# Antibody Fv design against a XerD-like protein

The target is the tyrosine recombinase XerD-like protein from Anaerostipes hadrus.

Target sequence: MIFEDYYNYLTVEEFQQIRKLDLPQVFLDFLEIGFRTGLRCSDILNLKKKDINLKQKVIVGIAKKTNASIYIQLDEVSLSILKRRLQNTDNEYLFVNKSGKIYSVSYFYGYYRKAFDLIYSDQTDVKHKSIHTIRAGNYIFLKERGVLPIEIICRQRPEFFDIPKFDQCTSVYVINKFLK

Starting Fv, with heavy chain (HC) and light chain (LC) each numbered sequentially: VH: QVQLLESGGKLVKPGGSLRLSCAASGFTFSNYAMIWIRQAPGKGLEWISYINTEGSNKIYADSLMGRFTISRDNAKNSLYLQMNSLRTEDTAVYYCARESIAYDDDGFPAFYVRHWGQGTLVTVSS VL: DIVMTQSPLSLPVTPGEPASISCRSSQSLLFIDGISLLEWYLQKPGQSPQLLIYLGSNRASGVPDRFSGSGSGTDFTLKISRVEAEDAGVYYCMQSILYPSTFGGGTKVEIK

Here is the predicted structure of the unmutated complex.
Amino acid sequence: MIFEDYYNYLTVEEFQQIRKLDLPQVFLDFLEIGFRTGLRCSDILNLKKKDINLKQKVIVGIAKKTNASIYIQLDEVSLSILKRRLQNTDNEYLFVNKSGKIYSVSYFYGYYRKAFDLIYSDQTDVKHKSIHTIRAGNYIFLKERGVLPIEIICRQRPEFFDIPKFDQCTSVYVINKFLK
Amino acid sequence: QVQLLESGGKLVKPGGSLRLSCAASGFTFSNYAMIWIRQAPGKGLEWISYINTEGSNKIYADSLMGRFTISRDNAKNSLYLQMNSLRTEDTAVYYCARESIAYDDDGFPAFYVRHWGQGTLVTVSS
Amino acid sequence: DIVMTQSPLSLPVTPGEPASISCRSSQSLLFIDGISLLEWYLQKPGQSPQLLIYLGSNRASGVPDRFSGSGSGTDFTLKISRVEAEDAGVYYCMQSILYPSTFGGGTKVEIK
Repeated sequence: MIFEDYYNYLTVEEFQQIRKLDLPQVFLDFLEIGFRTGLRCSDILNLKKKDINLKQKVIVGIAKKTNASIYIQLDEVSLSILKRRLQNTDNEYLFVNKSGKIYSVSYFYGYYRKAFDLIYSDQTDVKHKSIHTIRAGNYIFLKERGVLPIEIICRQRPEFFDIPKFDQCTSVYVINKFLK
Repeated sequence: QVQLLESGGKLVKPGGSLRLSCAASGFTFSNYAMIWIRQAPGKGLEWISYINTEGSNKIYADSLMGRFTISRDNAKNSLYLQMNSLRTEDTAVYYCARESIAYDDDGFPAFYVRHWGQGTLVTVSS
Repeated sequence: DIVMTQSPLSLPVTPGEPASISCRSSQSLLFIDGISLLEWYLQKPGQSPQLLIYLGSNRASGVPDRFSGSGSGTDFTLKISRVEAEDAGVYYCMQSILYPSTFGGGTKVEIK
């Protein structure tokens, strides 16, 4: 299903405001990884320690929804976040609660909604955005800064192209330059 | 009511220069990327240039050979095309167009062109 | 650049009869399951192009349901189930997956 001609993405300004809020670190890490990598929410929640290659600075895994190969070259902040999460868990998965269970999308969406209430606290009718707007925000952010659509699609939707792995250095450069 | 109104098309001699304008209304102009598309008389459509929302990213068709410059003034809700070293093959109706956004079920954006101006005719002839 | 090939170049149609226009791309336009980055436009005489179908098969607002788009990947079809006099004009397909976006050569539909 297609939702036409509607502004429904997390803006860079909103991202910058939300990431500074006093909210749980696991949610802020989820937000940072989502906005910087463009991974689906379900794929972030299912990231495993084995999917992270700190030496090569990549995520290599399997998309839960599509079973397609995931290949993401990492910017410096994303790498730092993943390194910290790797160091702080004995679990197979990176995003787990104190009981060792993977967080639900609903849990993070609850904080995402709260984040909008906080950054727009001077408004009487806050328009909330779906959790998918984090990923859309990555696409828009990169496209606005000259990253070619094919590179963005290779990061976010590798299942739709029978294309050799595409170098993602432009995306990594843009993220490092403009997001911190 | 998205409205796009091009102006500035006229007869120009080869080698000359011309600046086209597009006045936008009915939407927040600064939120949208803009596109120029042209159509030679009796011929098909040709995408020629793109500019992002801030004006910091510009893309041109190779056929322009660096002779055209796209720009925008978001304070004036206006899009521009500066055309230099004009050739007879640049004779065309020039359309201003707005890039539109659609999303799939996962929120993945796709872009397409929905809104077009009425066009302005540029004739390059000796 | 992605080459878009339309056929036929000219299509005379008796009012009330169906019409079918083909568009073929030199590369896959597939975006997601069943959605391709392909648009169809109608340019009526003396007018600017108007959007009919976006993203392969989605009918734009205000477009009659006699228009339908189908196909996937590289082969696309626009169908008009019962052509009306107002449908006369030149139909173009366009891809939006890569820059520069490129158009097909057009199909002129004439009402006979």

All structures and binding changes here are computer predictions, not laboratory measurements.

## Round 1: HC F111V

HC Phe111, in CDR-H3, rests against Tyr139, Ile140 and Lys143 on one target helix. Replacing it with valine is predicted to impair binding severely, so the starting design remains the parent sequence.

The variant has no reliable docked structure. Valine is hydrophobic but short, and probably cannot cover the surface that the phenyl ring spans.

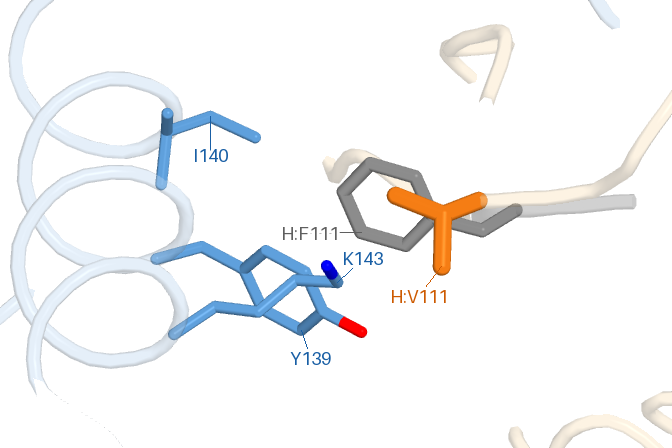
HC F111V beside target Tyr139, Ile140 and Lys143, with the old side chain in gray, the new one in orange and target residues in blue. In every panel, a dashed line is a polar contact in that particular model; the discussion ignores those that don't recur across predictions.

## Round 2: HC E99G / LC Y99H

Both positions meet target Lys143. HC Glu99 in CDR-H3 forms a salt bridge with it, while LC Tyr99 in CDR-L3 hydrogen-bonds to it and touches target Pro149. The pair is expected to reduce affinity sharply and is discarded.

No dependable complex emerges. Glycine removes the negative charge and histidine has less reach than tyrosine, so the lysine may lose two partners at once. The effects cannot be separated.

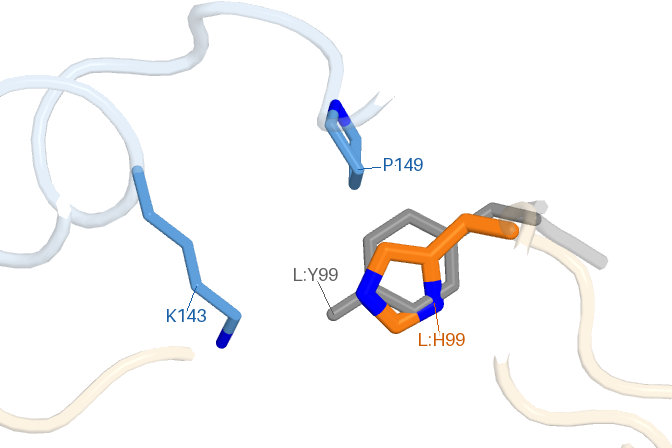
LC Y99H, overlaid on the parent pose, with target Lys143 and Pro149.

## Round 3: HC P109G/F111V

HC Pro109 lies against target Ala136, Tyr139 and Ile140, sharing this helical face with its CDR-H3 neighbor Phe111. Mutating both is predicted to impair binding greatly, and the parent sequence stands.

The model cannot place the Fv with confidence. Glycine may loosen the loop and remove packing, but F111V alone already causes a large loss, so this round says little about the proline.

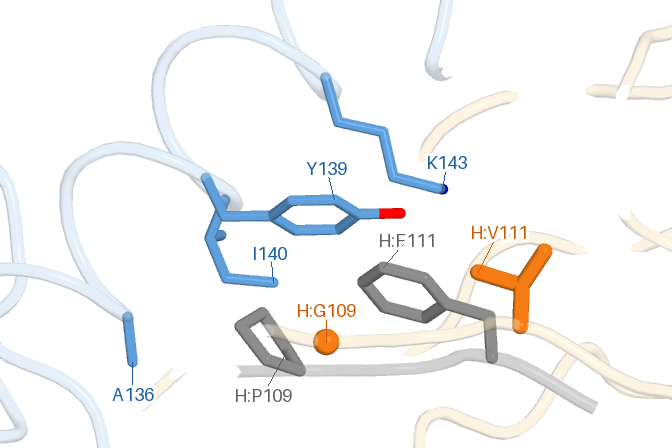
HC P109G/F111V with target Ala136, Tyr139, Ile140 and Lys143.

## Round 4: HC S100E / LC L30I

HC Ser100 in CDR-H3 has no persistent target contact, and LC Leu30 in CDR-L1 leans on target Phe160. Together, the mutations are expected to reduce affinity substantially, and neither is kept.

With no trustworthy pose, the cause is unclear. A new charge next to HC Glu99 could disturb CDR-H3, or isoleucine's branching could alter CDR-L1.

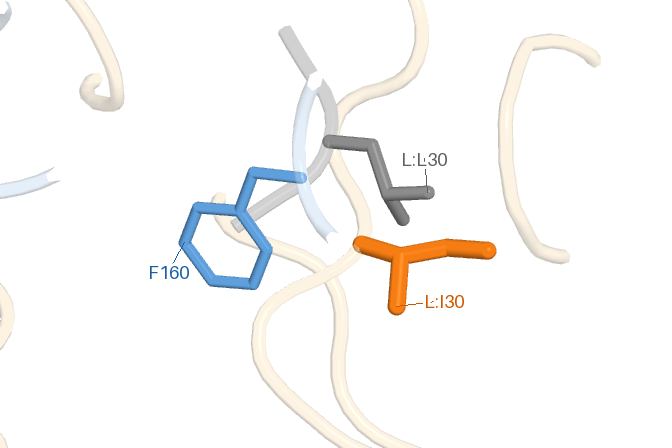
LC L30I with target Phe160.

## Round 5: HC F108I/Y112F

In CDR-H3, HC Phe108 packs against target Tyr139, Ile153, Gln156 and Arg157, whereas HC Tyr112 only grazes target Glu4. Predicted binding is essentially unchanged, and the parent sequence is retained.

HC Ile108 keeps all those partners and adds target Arg135, while HC Phe112 has no lasting contact. LC Phe31 gains packing on target Tyr139, but HC Asp106 loses contacts with target Lys65 and His132 and approaches the like-charged Glu159. Gains and losses may cancel. Position 108 apparently does not require an aromatic ring.

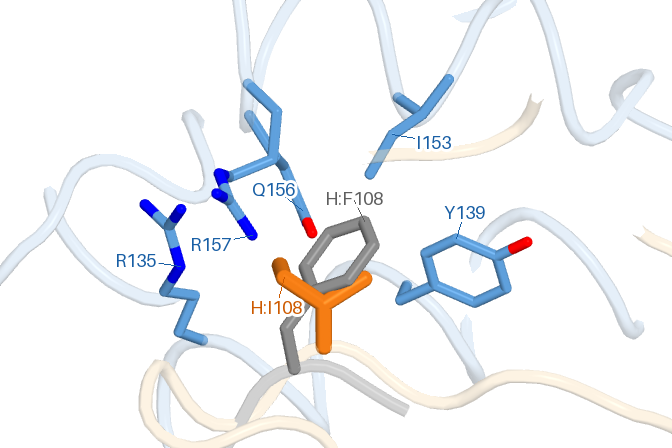
HC F108I with target Arg135, Tyr139, Ile153, Gln156 and Arg157.

## Round 6: HC E99F

This mutation exchanges HC Glu99, the salt-bridge partner of target Lys143, for phenylalanine. A large drop in affinity is expected, so the glutamate stays.

The prediction yields no credible binding pose. Because the mutation stands alone, it shows that this position matters. The likeliest reason is that the lysine loses its countercharge, as it also would with glycine, and the bulky ring may add crowding.

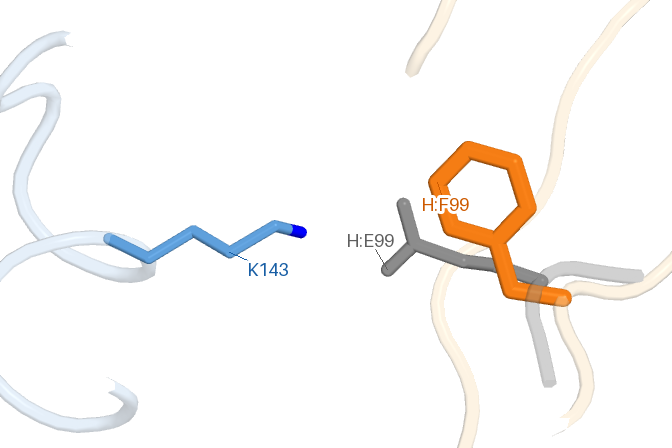
HC E99F, superimposed on the parent pose, with target Lys143.

## Round 7: HC T53P/F108G

HC Thr53 in CDR-H2 touches target Glu144 and hydrogen-bonds to it through both side chain and backbone. HC Phe108 covers the patch around target Tyr139 and Ile153. The combination is predicted to impair binding heavily and is dropped.

The docking is too uncertain to show new contacts. Proline has neither a hydroxyl nor a backbone NH to offer the glutamate, and glycine leaves no side chain on the patch. Either could be responsible.

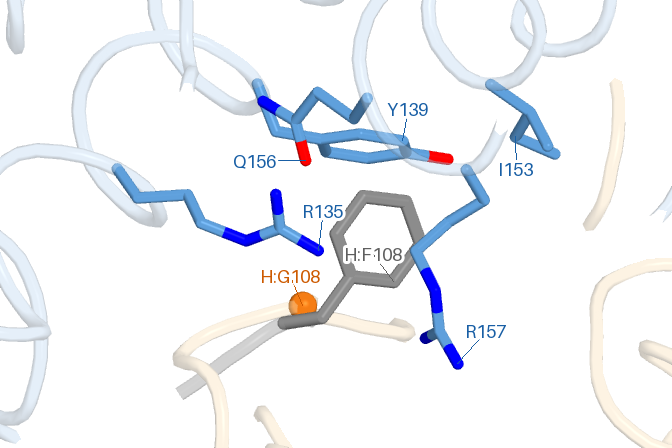
HC F108G with target Arg135, Tyr139, Ile153, Gln156 and Arg157.

## Round 8: HC N52H / LC F31G

HC Asn52 in CDR-H2 hydrogen-bonds to the backbone of target Glu144, and LC Phe31 in CDR-L1 just brushes target Phe160. These mutations are expected to reduce affinity markedly, leaving the parent sequence as it is.

No convincing complex is obtained. Histidine may not reproduce the asparagine's hydrogen-bond geometry, and losing the phenyl ring may destabilize CDR-L1, but neither is tested alone.

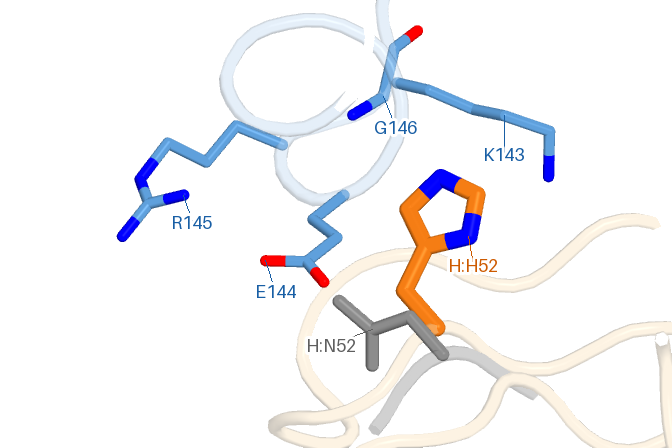
HC N52H with target Lys143, Glu144, Arg145 and Gly146.

## Round 9: HC Y32I

HC Tyr32 in CDR-H1 makes no steady contact with the target. With isoleucine in its place, expected affinity stays about level, and the mutation is not adopted.

The isoleucine does not engage the target either, which fits the neutral result. Elsewhere, HC Asp106 loses its hydrogen bond to target His132 and LC Leu30 leaves target Phe160, suggesting that these contacts are dispensable.

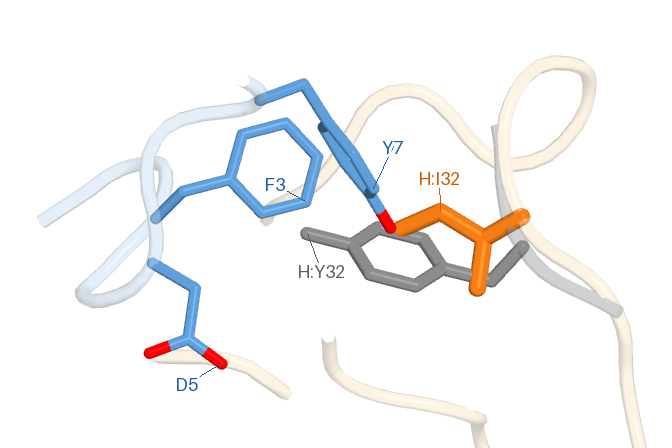
HC Y32I with target Phe3, Asp5 and Tyr7.

## Round 10: HC N57Y/F108V

HC Asn57 in CDR-H2 lightly touches target Lys143, Glu144 and Gly146, while HC Phe108 sits on target Tyr139, Ile153, Gln156 and Arg157. This pair is predicted to improve binding, and the variant becomes the parent sequence.

HC Tyr57 packs on target Gly146, where the absence of a side chain lets a flat ring approach the loop backbone. HC Val108 retains only target Ile153 and Arg157, but LC Phe31 now reaches target Tyr139 and LC Ile32 reaches Ile153. The smaller residue may let CDR-L1 close in, although the gain cannot be assigned to either mutation. It comes despite the loss of the HC Arg114 salt bridge to target Glu4 and of some HC Asp106 contacts.

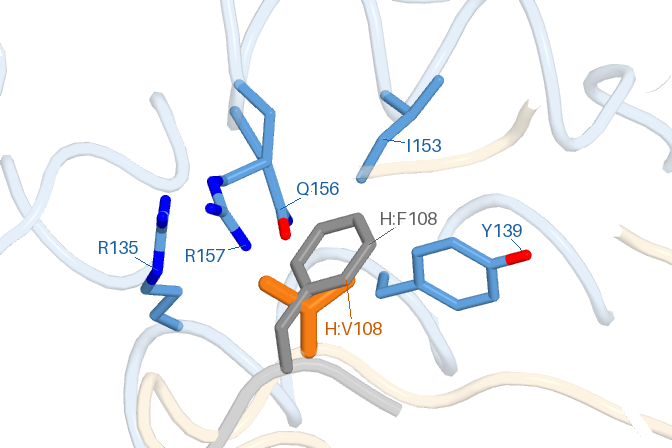
HC F108V with target Arg135, Tyr139, Ile153, Gln156 and Arg157.

## Round 11: HC Y32H

In the current parent sequence, HC Tyr32 packs against target Tyr6. Histidine here is expected to enhance affinity and is carried forward.

HC His32 touches the same tyrosine, so the contacts do not explain the gain. A smaller, more polar ring may simply fit this edge of the interface better.

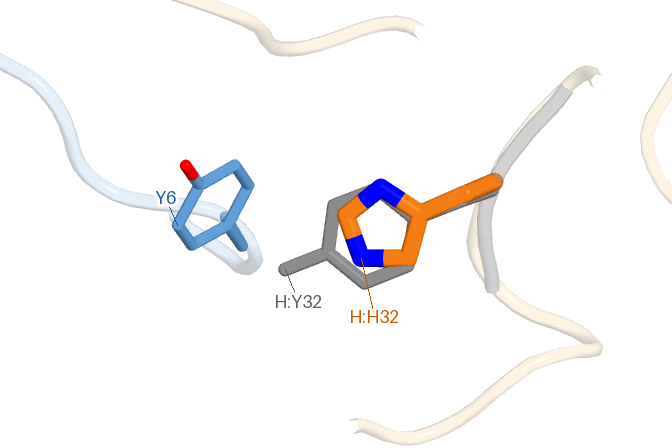
HC Y32H with target Tyr6.

## Round 12: HC H32Y/A110G

HC His32, which contacts target Tyr6, reverts to tyrosine, and HC Ala110, a CDR-H3 residue with no stable target contact, becomes glycine. The prediction is that binding is strongly impaired, so the round 11 design remains the parent sequence.

Neither new residue holds a target contact. The reversion undoes the previous gain and probably explains part of the loss. Glycine may add to it by loosening the backbone between HC Pro109 and Phe111.

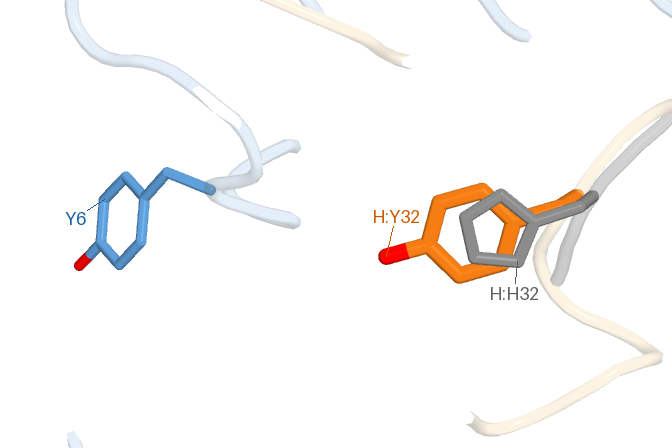
HC H32Y with target Tyr6.

## Round 13: HC Y103W/R114D

Both positions are in CDR-H3. HC Tyr103 packs on target Phe3, Asp5 and Asn8 and hydrogen-bonds to the backbones of Phe3 and Asp5. HC Arg114, in the model of this parent, again forms a salt bridge with target Glu4. The double mutation is predicted to improve binding and gives the new parent sequence.

The pose shifts. HC Trp103 lacks the tyrosine's hydrogen bonds but lies against target Phe3, Asn8, Tyr9 and Ala136, while HC Asp114 has no steady partner. HC Val108 picks up target Tyr139, and LC Phe31 picks up target Ile152. HC Asp106 trades its salt bridge with target Arg135 for a backbone hydrogen bond, and both it and HC Asp104 lose their bridges to target Arg157. Broader nonpolar packing may outweigh the lost polar contacts, though neither mutation is isolated.

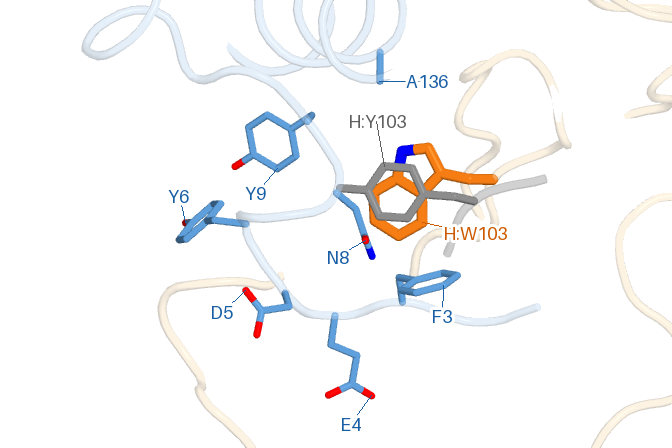
HC Y103W with target Phe3, Glu4, Asp5, Tyr6, Asn8, Tyr9 and Ala136.

## Round 14: HC E99G / LC I32S

HC Glu99 still pairs with target Lys143, and LC Ile32 in CDR-L1 now packs against target Tyr139 and Ile153. Affinity is expected to be greatly reduced by these mutations, and both are rejected.

No well-defined complex is predicted. Losing the salt bridge may be sufficient, as round 6 suggests. Serine also puts a small polar group on a nonpolar patch, but its share is unknown.

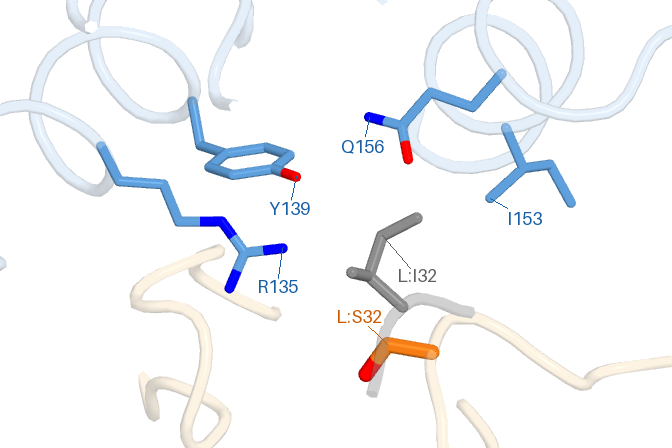
LC I32S, placed on the parent pose, with target Arg135, Tyr139, Ile153 and Gln156.

## Resulting design

The best design is that of round 13, carrying HC Y32H/N57Y/Y103W/F108V/R114D and the original LC. Its interface is modelled with confidence, and it is predicted to bind far better than the starting Fv.

Final sequence: VH: QVQLLESGGKLVKPGGSLRLSCAASGFTFSNHAMIWIRQAPGKGLEWISYINTEGSYKIYADSLMGRFTISRDNAKNSLYLQMNSLRTEDTAVYYCARESIAWDDDGVPAFYVDHWGQGTLVTVSS VL: DIVMTQSPLSLPVTPGEPASISCRSSQSLLFIDGISLLEWYLQKPGQSPQLLIYLGSNRASGVPDRFSGSGSGTDFTLKISRVEAEDAGVYYCMQSILYPSTFGGGTKVEIK

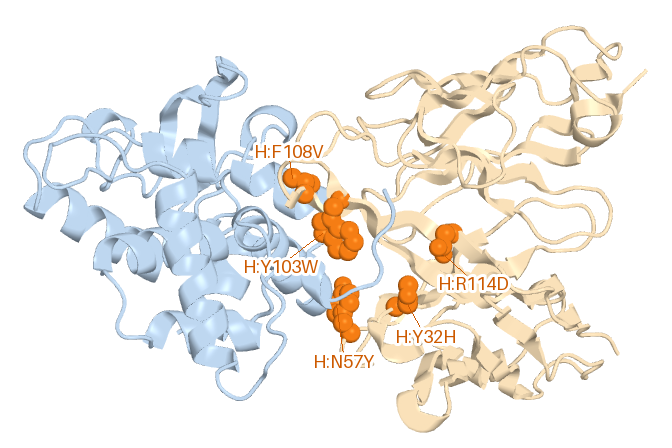
The whole final complex, with the target in pale blue, the Fv in pale orange and side chains that differ from the start as orange spheres.

## What the target wants from a binder

The predictions favor a binder built around the target helix bearing Tyr139, Ile140 and Lys143. The clearest preferences are an acid at HC 99 to pair with the lysine and a large hydrophobic side chain at HC 111, with HC Pro109 packing alongside. HC Tyr50 and LC Tyr99 also hydrogen-bond to the lysine, and HC Asn52 and Thr53 hold target Glu144, though their individual contributions are untested.

Around this core, the favored design has a compact hydrophobic residue at HC 108, tryptophan at HC 103 near target Phe3 and Tyr9, and tyrosine at HC 57 over target Gly146, each introduced alongside another mutation. Histidine is preferred to tyrosine at HC 32. Nonpolar LC residues Phe31, Ile32, Leu37, Ile97 and Leu98 cover the target stretch from Pro149 to Ile153, while HC Asp106 and LC Asp33 meet the basic cluster of target Arg40, Lys65 and Arg135.

The predictions argue against removing the charge at HC 99 or shrinking HC 111 to valine. Glycine substitutions in the binding loops also warrant caution, since every variant with one is predicted to bind much worse, though always with a second mutation present. The peripheral salt bridges to target Glu4 and Arg157 appear expendable.